Side-chain swaps in a nanobody against a DUF1643 protein

The starting design is a 120-residue nanobody modelled against a DUF1643 domain-containing protein from Betaproteobacteria.

Target sequence: MTVLRGTAESGASYSSCLRWRYLLWRRWDEAKPVANFLMLNPSTADERKLDPTCSRARDFAGRWGYGALVVTNVFAWRATDPAAMKAAKDPVGPENDAAIARAAREAAIVVCAWGNHGAHLERSARVVSLLKHAGLRLHALRLNGSGEPAHPLYLKAGLQPLRWAG

Starting design: ELQLVESGGGLVQAGGSLTVSCAASGDSISKYSMGWSRQAPGKERELVAEILVNGGTIYADTVKGRFTISRDNAKNTLYLQMNSLKPEDTAMYYCAAKKWSPDPDRQYHWGQGTQVTVSG

Structures and outcomes alike are computed, not measured. Numbering is sequential along each chain and follows no antibody scheme.

All three binding loops reach the target. In CDR1, Ser33 hydrogen-bonds to the backbone of target Arg105. In CDR2, Glu50 forms a salt bridge with that arginine, while Leu52, Val53 and Asn54 cover a patch made of target Ala107, Ala108 and Leu136. In CDR3, Trp100 lies against target Trp25, Val70 and Glu106, and Pro102 also meets Trp25. The backbones of binder Ser101 and Asp103 hydrogen-bond to target Arg102. Binder Arg106 pairs with target Glu106 while sitting near the like charge of target Arg102.

Trial 1. Does binding get worse or better with p.Ser33Val? Prediction: Better, most likely. Binder position 33 gives up its hydrogen bond to the backbone of target Arg105 and rests against target Glu106 instead, while binder Pro102 gains contact with target Ala8. A small nonpolar group seems to suit this helical surface better than a hydroxyl. Val33 is carried forward.

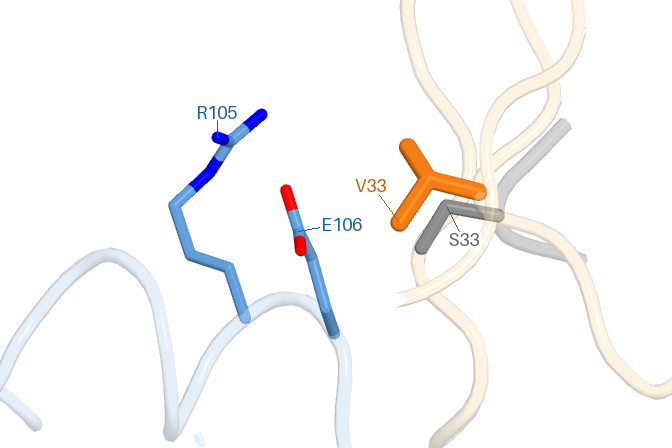
The p.Ser33Val swap beside target Arg105 and Glu106, with the old side chain gray, the new one orange and target residues blue. These views use one predicted model apiece and draw its polar contacts as dashes; the description keeps to bonds found in a majority of the models.

Trial 2. Does p.Pro102Leu strengthen, weaken or preserve binding? Prediction: Weakens it greatly, by this estimate. Proline sits against target Ala8 and Trp25, but the leucine variant cannot be placed reliably, so its contacts are unknown. Proline's ring restricts the backbone and may hold CDR3 in a shape that fits. The swap is dropped.

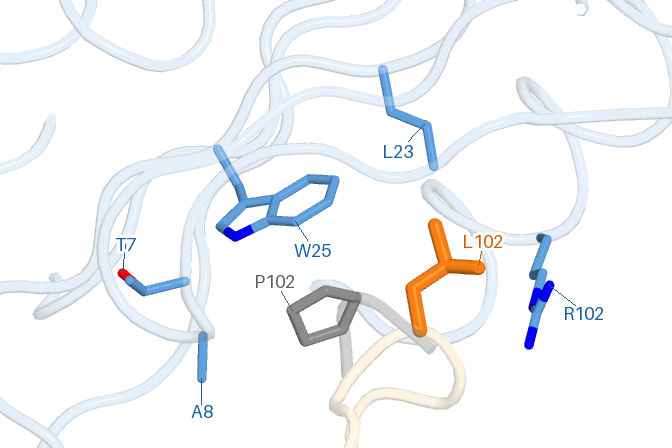
The p.Pro102Leu swap with target Ala8, Trp25 and Arg102.

Trial 3. Is p.Asn54Asp/p.Pro102Arg positive, negative or null for affinity? Prediction: Strongly negative, most likely. Beforehand, binder Asn54 only grazes the target around Ala108 and Arg137, while Pro102 meets target Ala8 and Trp25. Afterward, the model finds no dependable arrangement. Losing proline is a plausible cause given trial 2, although the new aspartate may contribute. Neither swap is kept.

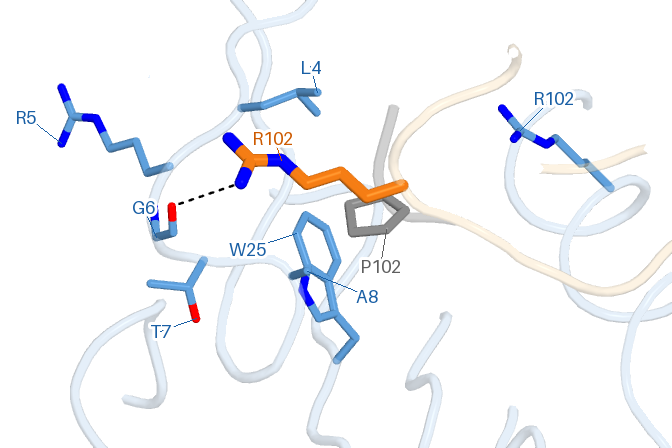
The p.Pro102Arg swap with target Ala8, Trp25 and Arg102.

Trial 4. If only variants that improve binding are worth making, does p.Gly56Asp qualify? Prediction: It doesn't; modelled binding goes down. Glycine just brushes target Gly135, whereas aspartate reaches target Arg137 and forms a salt bridge. These contacts do not explain the loss. Perhaps stripping water from the charge costs more than the pairing returns. The binder keeps Gly56.

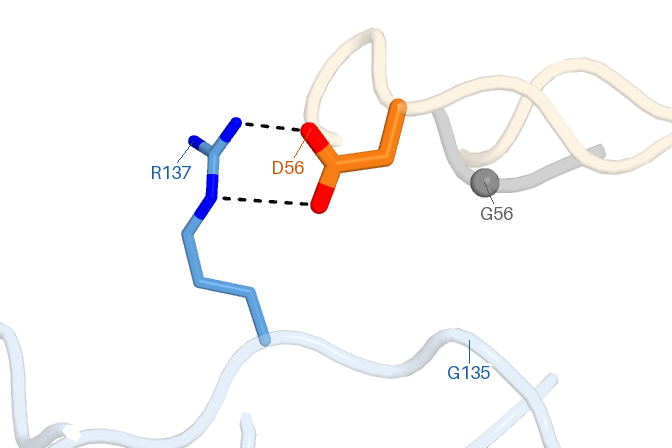
The p.Gly56Asp swap with target Gly135 and Arg137.

Trial 5. Gain, loss or no change from p.Trp100Ile? Prediction: A large loss. Tryptophan spans target Trp25, Val70 and Glu106, and with isoleucine the binder has no trustworthy position on the target. A short, branched side chain probably cannot cover the surface that the broad indole ring does. Trp100 stays.

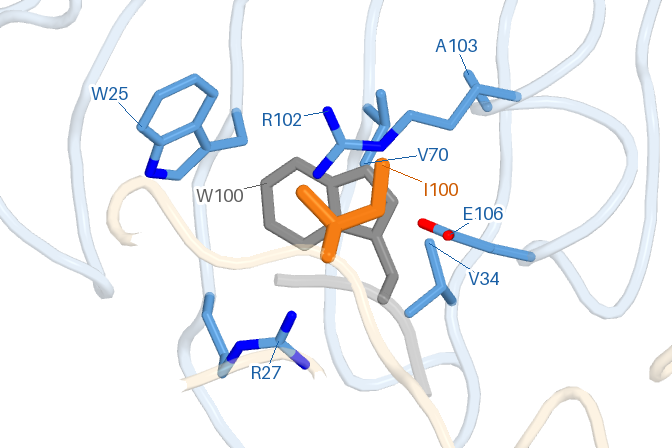
The p.Trp100Ile swap with target Trp25, Val70 and Glu106.

Trial 6. What consequence does p.Lys31Ile have for binding? Prediction: Binding is expected to become stronger. Lysine makes only glancing contact with target Glu30 and Ala31, while isoleucine settles against Lys32 and Pro33 in the same target loop. The proline ring and the hydrocarbon stem of the target's lysine plausibly offer it a nonpolar surface. Ile31 joins Val33 in the best design so far.

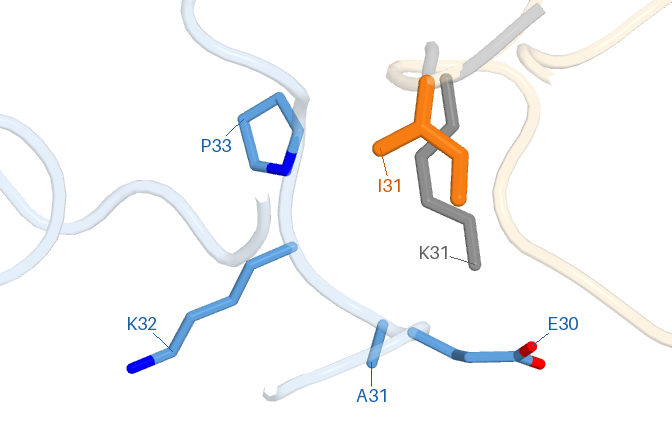
The p.Lys31Ile swap with target Glu30, Ala31, Lys32 and Pro33.

Trial 7. Is binding worse or better with p.Ile31Tyr/p.Pro102Ala? Prediction: Worse, most likely. Tyrosine keeps isoleucine's contacts with target Lys32 and Pro33. Alanine still meets target Trp25 but loses proline's contact with target Ala8. That points toward the proline swap, though the two effects cannot be separated here. Both swaps are dropped.

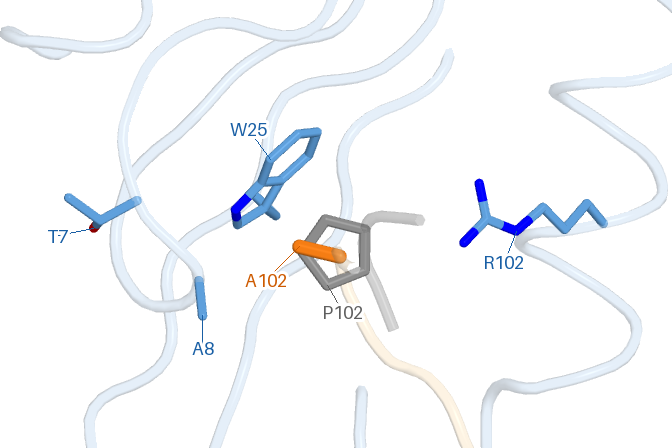
The p.Pro102Ala swap with target Ala8 and Trp25.

Trial 8. What is the best estimate for p.Val53Phe/p.Arg106Phe: does it strengthen, weaken or preserve binding? Prediction: Weakens it greatly, by this estimate. Binder Phe53 touches target Ala107 and Ala108 as valine does. Binder Phe106 loses the salt bridge to target Glu106 and finds no lasting partner. Removing the like charge near target Arg102 does not rescue the variant, nor does a new contact between binder Ile58 and target Arg105. The lost bridge, the added bulk at position 53, or both may be responsible. Neither swap is kept.

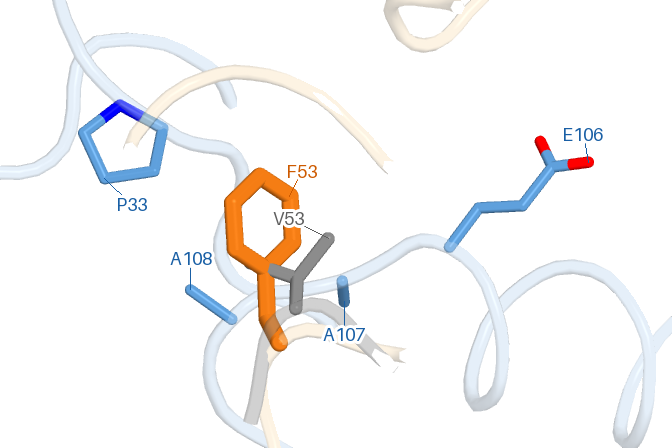
The p.Val53Phe swap with target Ala107 and Ala108.

Trial 9. How does p.Lys99Asp/p.Pro102Trp rate for affinity: positive, negative or null? Prediction: Strongly negative, most likely. Binder Lys99 lies at the fringe of target Glu30 and Glu106, and Pro102 rests on target Ala8 and Trp25. The variant's placement is too uncertain to read contacts from. Aspartate might be repelled by the glutamates, and tryptophan might disrupt the loop's fit. Both swaps are dropped.

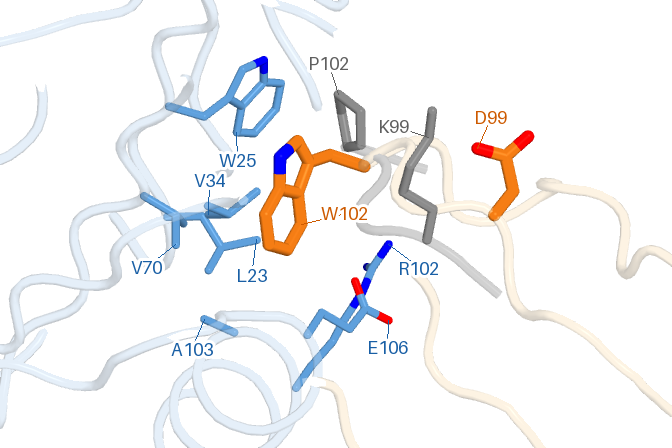
The p.Lys99Asp/p.Pro102Trp swaps with target Trp25, Arg102 and Glu106.

Trial 10. With a budget only for improved binders, does p.Val53Ile qualify? Prediction: It doesn't; computed binding is about flat. Both side chains lie against target Ala107 and Ala108, so the extra carbon appears to be tolerated without finding a new partner. Val53 stays.

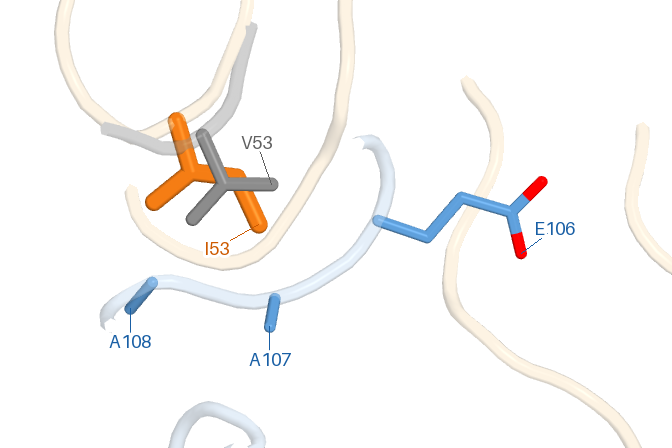
The p.Val53Ile swap with target Glu106, Ala107 and Ala108.

Trial 11. Gain, loss or no change from p.Ile31Arg? Prediction: Loss. Arginine touches target Ala31 and hydrogen-bonds to its backbone, and binder Val53 picks up target Glu106. However, isoleucine's packing with target Lys32 and Pro33 disappears. As with the original lysine, a long, charged side chain seems less suited to this loop than a compact nonpolar one. Ile31 stays.

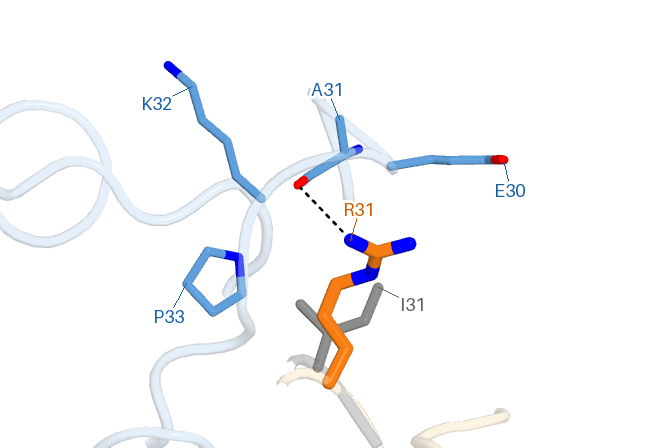
The p.Ile31Arg swap with target Ala31, Lys32 and Pro33.

Trial 12. What does p.Leu52Phe/p.Trp100Phe do to binding? Prediction: Binding is expected to become weaker. Binder position 52 keeps its contacts with target Arg105 and Leu136. Binder Phe100 retains target Val70, Glu106 and a hydrogen bond from its own backbone to target Arg27, but no longer reaches target Trp25. The salt bridge between binder Glu50 and target Arg105 also goes. Either loss could matter, and neither swap is kept.

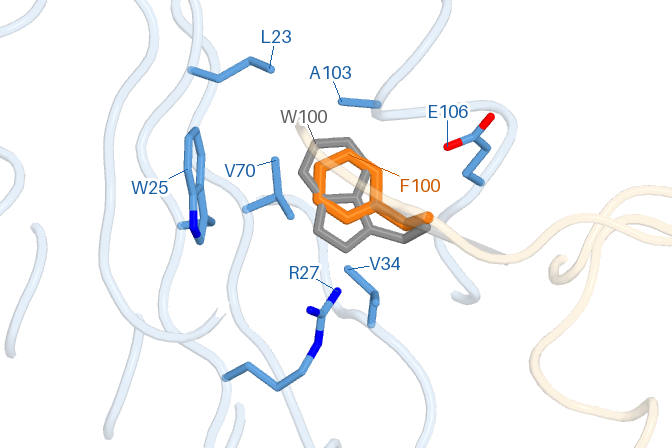
The p.Trp100Phe swap with target Trp25, Arg27, Val70 and Glu106.

Trial 13. Does binding get worse or better with p.Asn54Gln? Prediction: Better, most likely. Asparagine rests on target Ala108. Glutamine keeps that contact and also lies along target Arg137, with hydrogen bonding that involves the backbone of both residues. Binder Val53 gains target Glu106 as well. The extra methylene may let CDR2 settle against the target strand bearing Arg137. Gln54 joins Ile31 and Val33 in the best design so far.

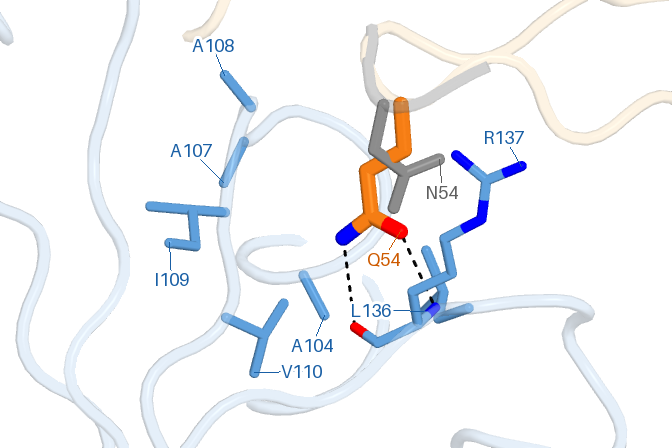
The p.Asn54Gln swap with target Ala108, Leu136 and Arg137.

Trial 14. If only tighter binders make the cut, does p.Ile31Glu/p.Trp100Phe qualify? Prediction: It doesn't; modelled binding falls sharply. Isoleucine at this stage contacts target Ala31 and Pro33, whereas glutamate only skims target Ala31 and the like-charged Glu30. Phenylalanine holds target Val70 and Glu106 but loses Trp25 and Arg27. Binder Leu52 gains target Leu136, yet binder Lys99, Pro102 and Arg106 lose contacts with target Glu30, Ala8 and Arg102, respectively. Loosening two loops at once may explain the size of the fall. Both swaps are dropped.

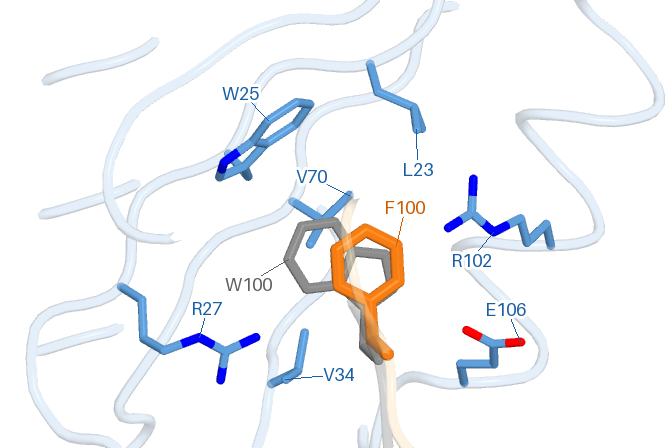
The p.Trp100Phe swap with target Trp25, Arg27, Val70 and Glu106.

Trial 15. Is p.Gln54Tyr positive, negative or null for affinity? Prediction: Negative, most likely. Tyrosine still touches target Arg137 but hydrogen-bonds to the backbone of target Gly135 instead, and it leaves target Ala108. Binder Leu52 loses target Arg105, and binder Val53 loses target Glu106 and Ala107, although binder Lys98 gains that glutamate. The bulky ring appears to unsettle its CDR2 neighbors. Gln54 stays.

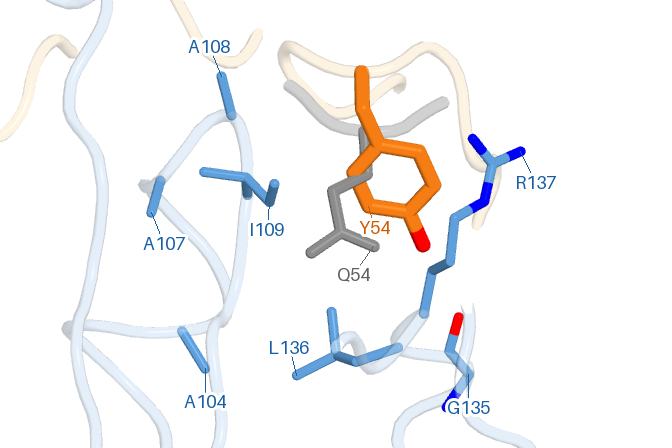
The p.Gln54Tyr swap with target Ala108, Gly135 and Arg137.

Trial 16. Would p.Trp100Pro strengthen, weaken or preserve binding? Prediction: Weaken it greatly, by this estimate. Proline keeps the backbone hydrogen bond to target Arg27 and contact with target Glu106, but packing with target Trp25, Arg27 and Val70 is gone. Binder Pro102 and Arg106 also slip off target Ala8 and Arg102, respectively. A new hydrogen bond between the backbone of binder Ser101 and target Glu106 seems a poor substitute for the indole's coverage. Trp100 stays.

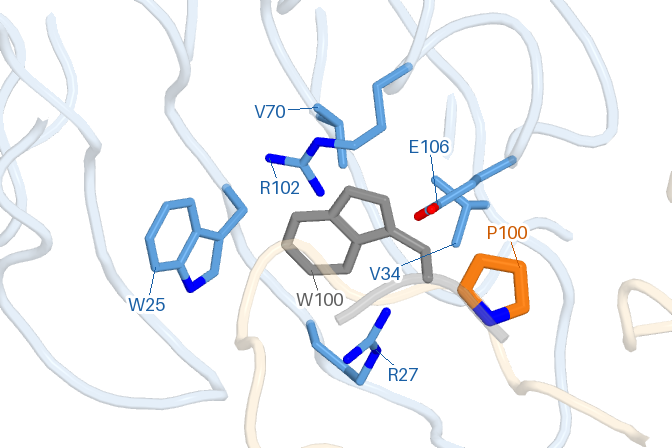
The p.Trp100Pro swap with target Trp25, Arg27, Val70 and Glu106.

Trial 17. Gain, loss or no change from p.Ser101Thr? Prediction: Essentially no change. Both residues hydrogen-bond to target Arg102 through their backbone, which may be why the added methyl matters little. Binder Glu50 loses its salt bridge to target Arg105, and binder Arg106 its packing with target Arg102, without an evident net cost. Ser101 stays.

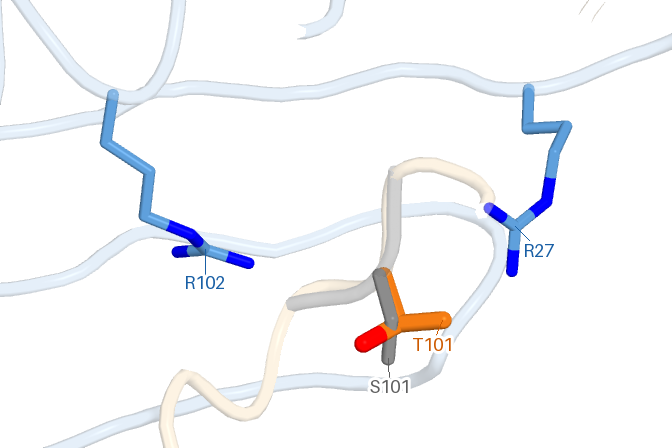
The p.Ser101Thr swap with target Arg27 and Arg102.

Trial 18. What consequence does p.Ile31Leu/p.Gly56Ala have for binding? Prediction: Binding is expected to become stronger. Leucine keeps target Ala31 and Pro33 and adds Lys32 between them. Alanine turns a faint touch on target Gly135 into packing, while binder Arg106 loses its packing with target Arg102. Both swaps plausibly improve the nonpolar fit, but neither can be credited alone. Both are carried forward.

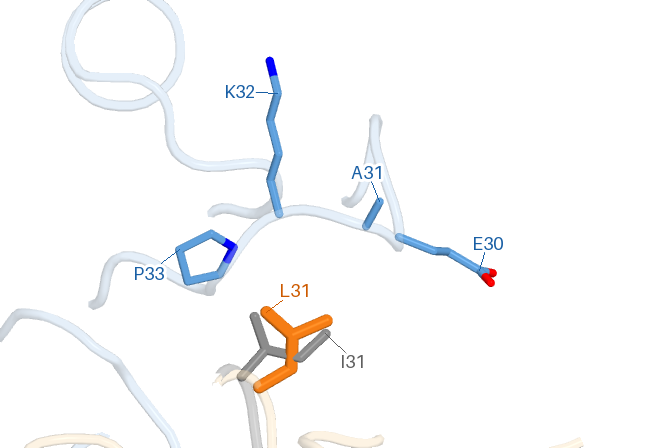
The p.Ile31Leu swap with target Ala31, Lys32 and Pro33.

The best design overall comes from trial 18. Relative to the start it carries p.Lys31Leu/p.Ser33Val/p.Asn54Gln/p.Gly56Ala, and it is predicted to bind far better, with a confidently modelled interface.

Final design: ELQLVESGGGLVQAGGSLTVSCAASGDSISLYVMGWSRQAPGKERELVAEILVQGATIYADTVKGRFTISRDNAKNTLYLQMNSLKPEDTAMYYCAAKKWSPDPDRQYHWGQGTQVTVSG

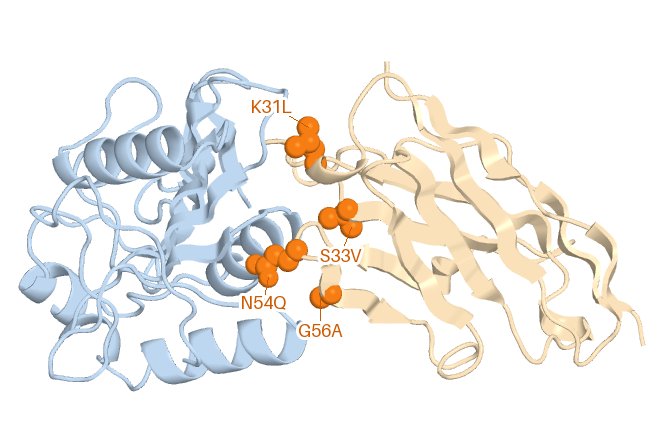
The whole final complex, with the target pale blue, the binder pale orange and side chains that differ from the start as orange spheres.

The predictions favor a binder anchored in CDR3 by Trp100 and Pro102. In the final model, the tryptophan covers target Trp25, Val34, Val70 and Glu106, and the proline meets target Ala8 and Trp25. Every variant that replaces either fares worse. Polar contacts surround this anchor: binder Glu50 and Lys98 pair with target Arg105 and Glu106, and binder Lys99 and Ser101 hydrogen-bond to target Glu30 and Arg102, though no trial isolates their worth.

In CDR1, the predictions favor aliphatic side chains: leucine or isoleucine at position 31 against the target loop around Pro33, and valine at 33 against target Glu106. In CDR2, they favor keeping leucine at 52, valine or isoleucine at 53 over target Ala107 and Ala108, glutamine at 54 along target Arg137, and a small, uncharged residue at 56. They argue against charge at binder position 31, aspartate at 56 and tyrosine at 54, and a new salt bridge or hydrogen bond is not enough on its own to signal a predicted gain.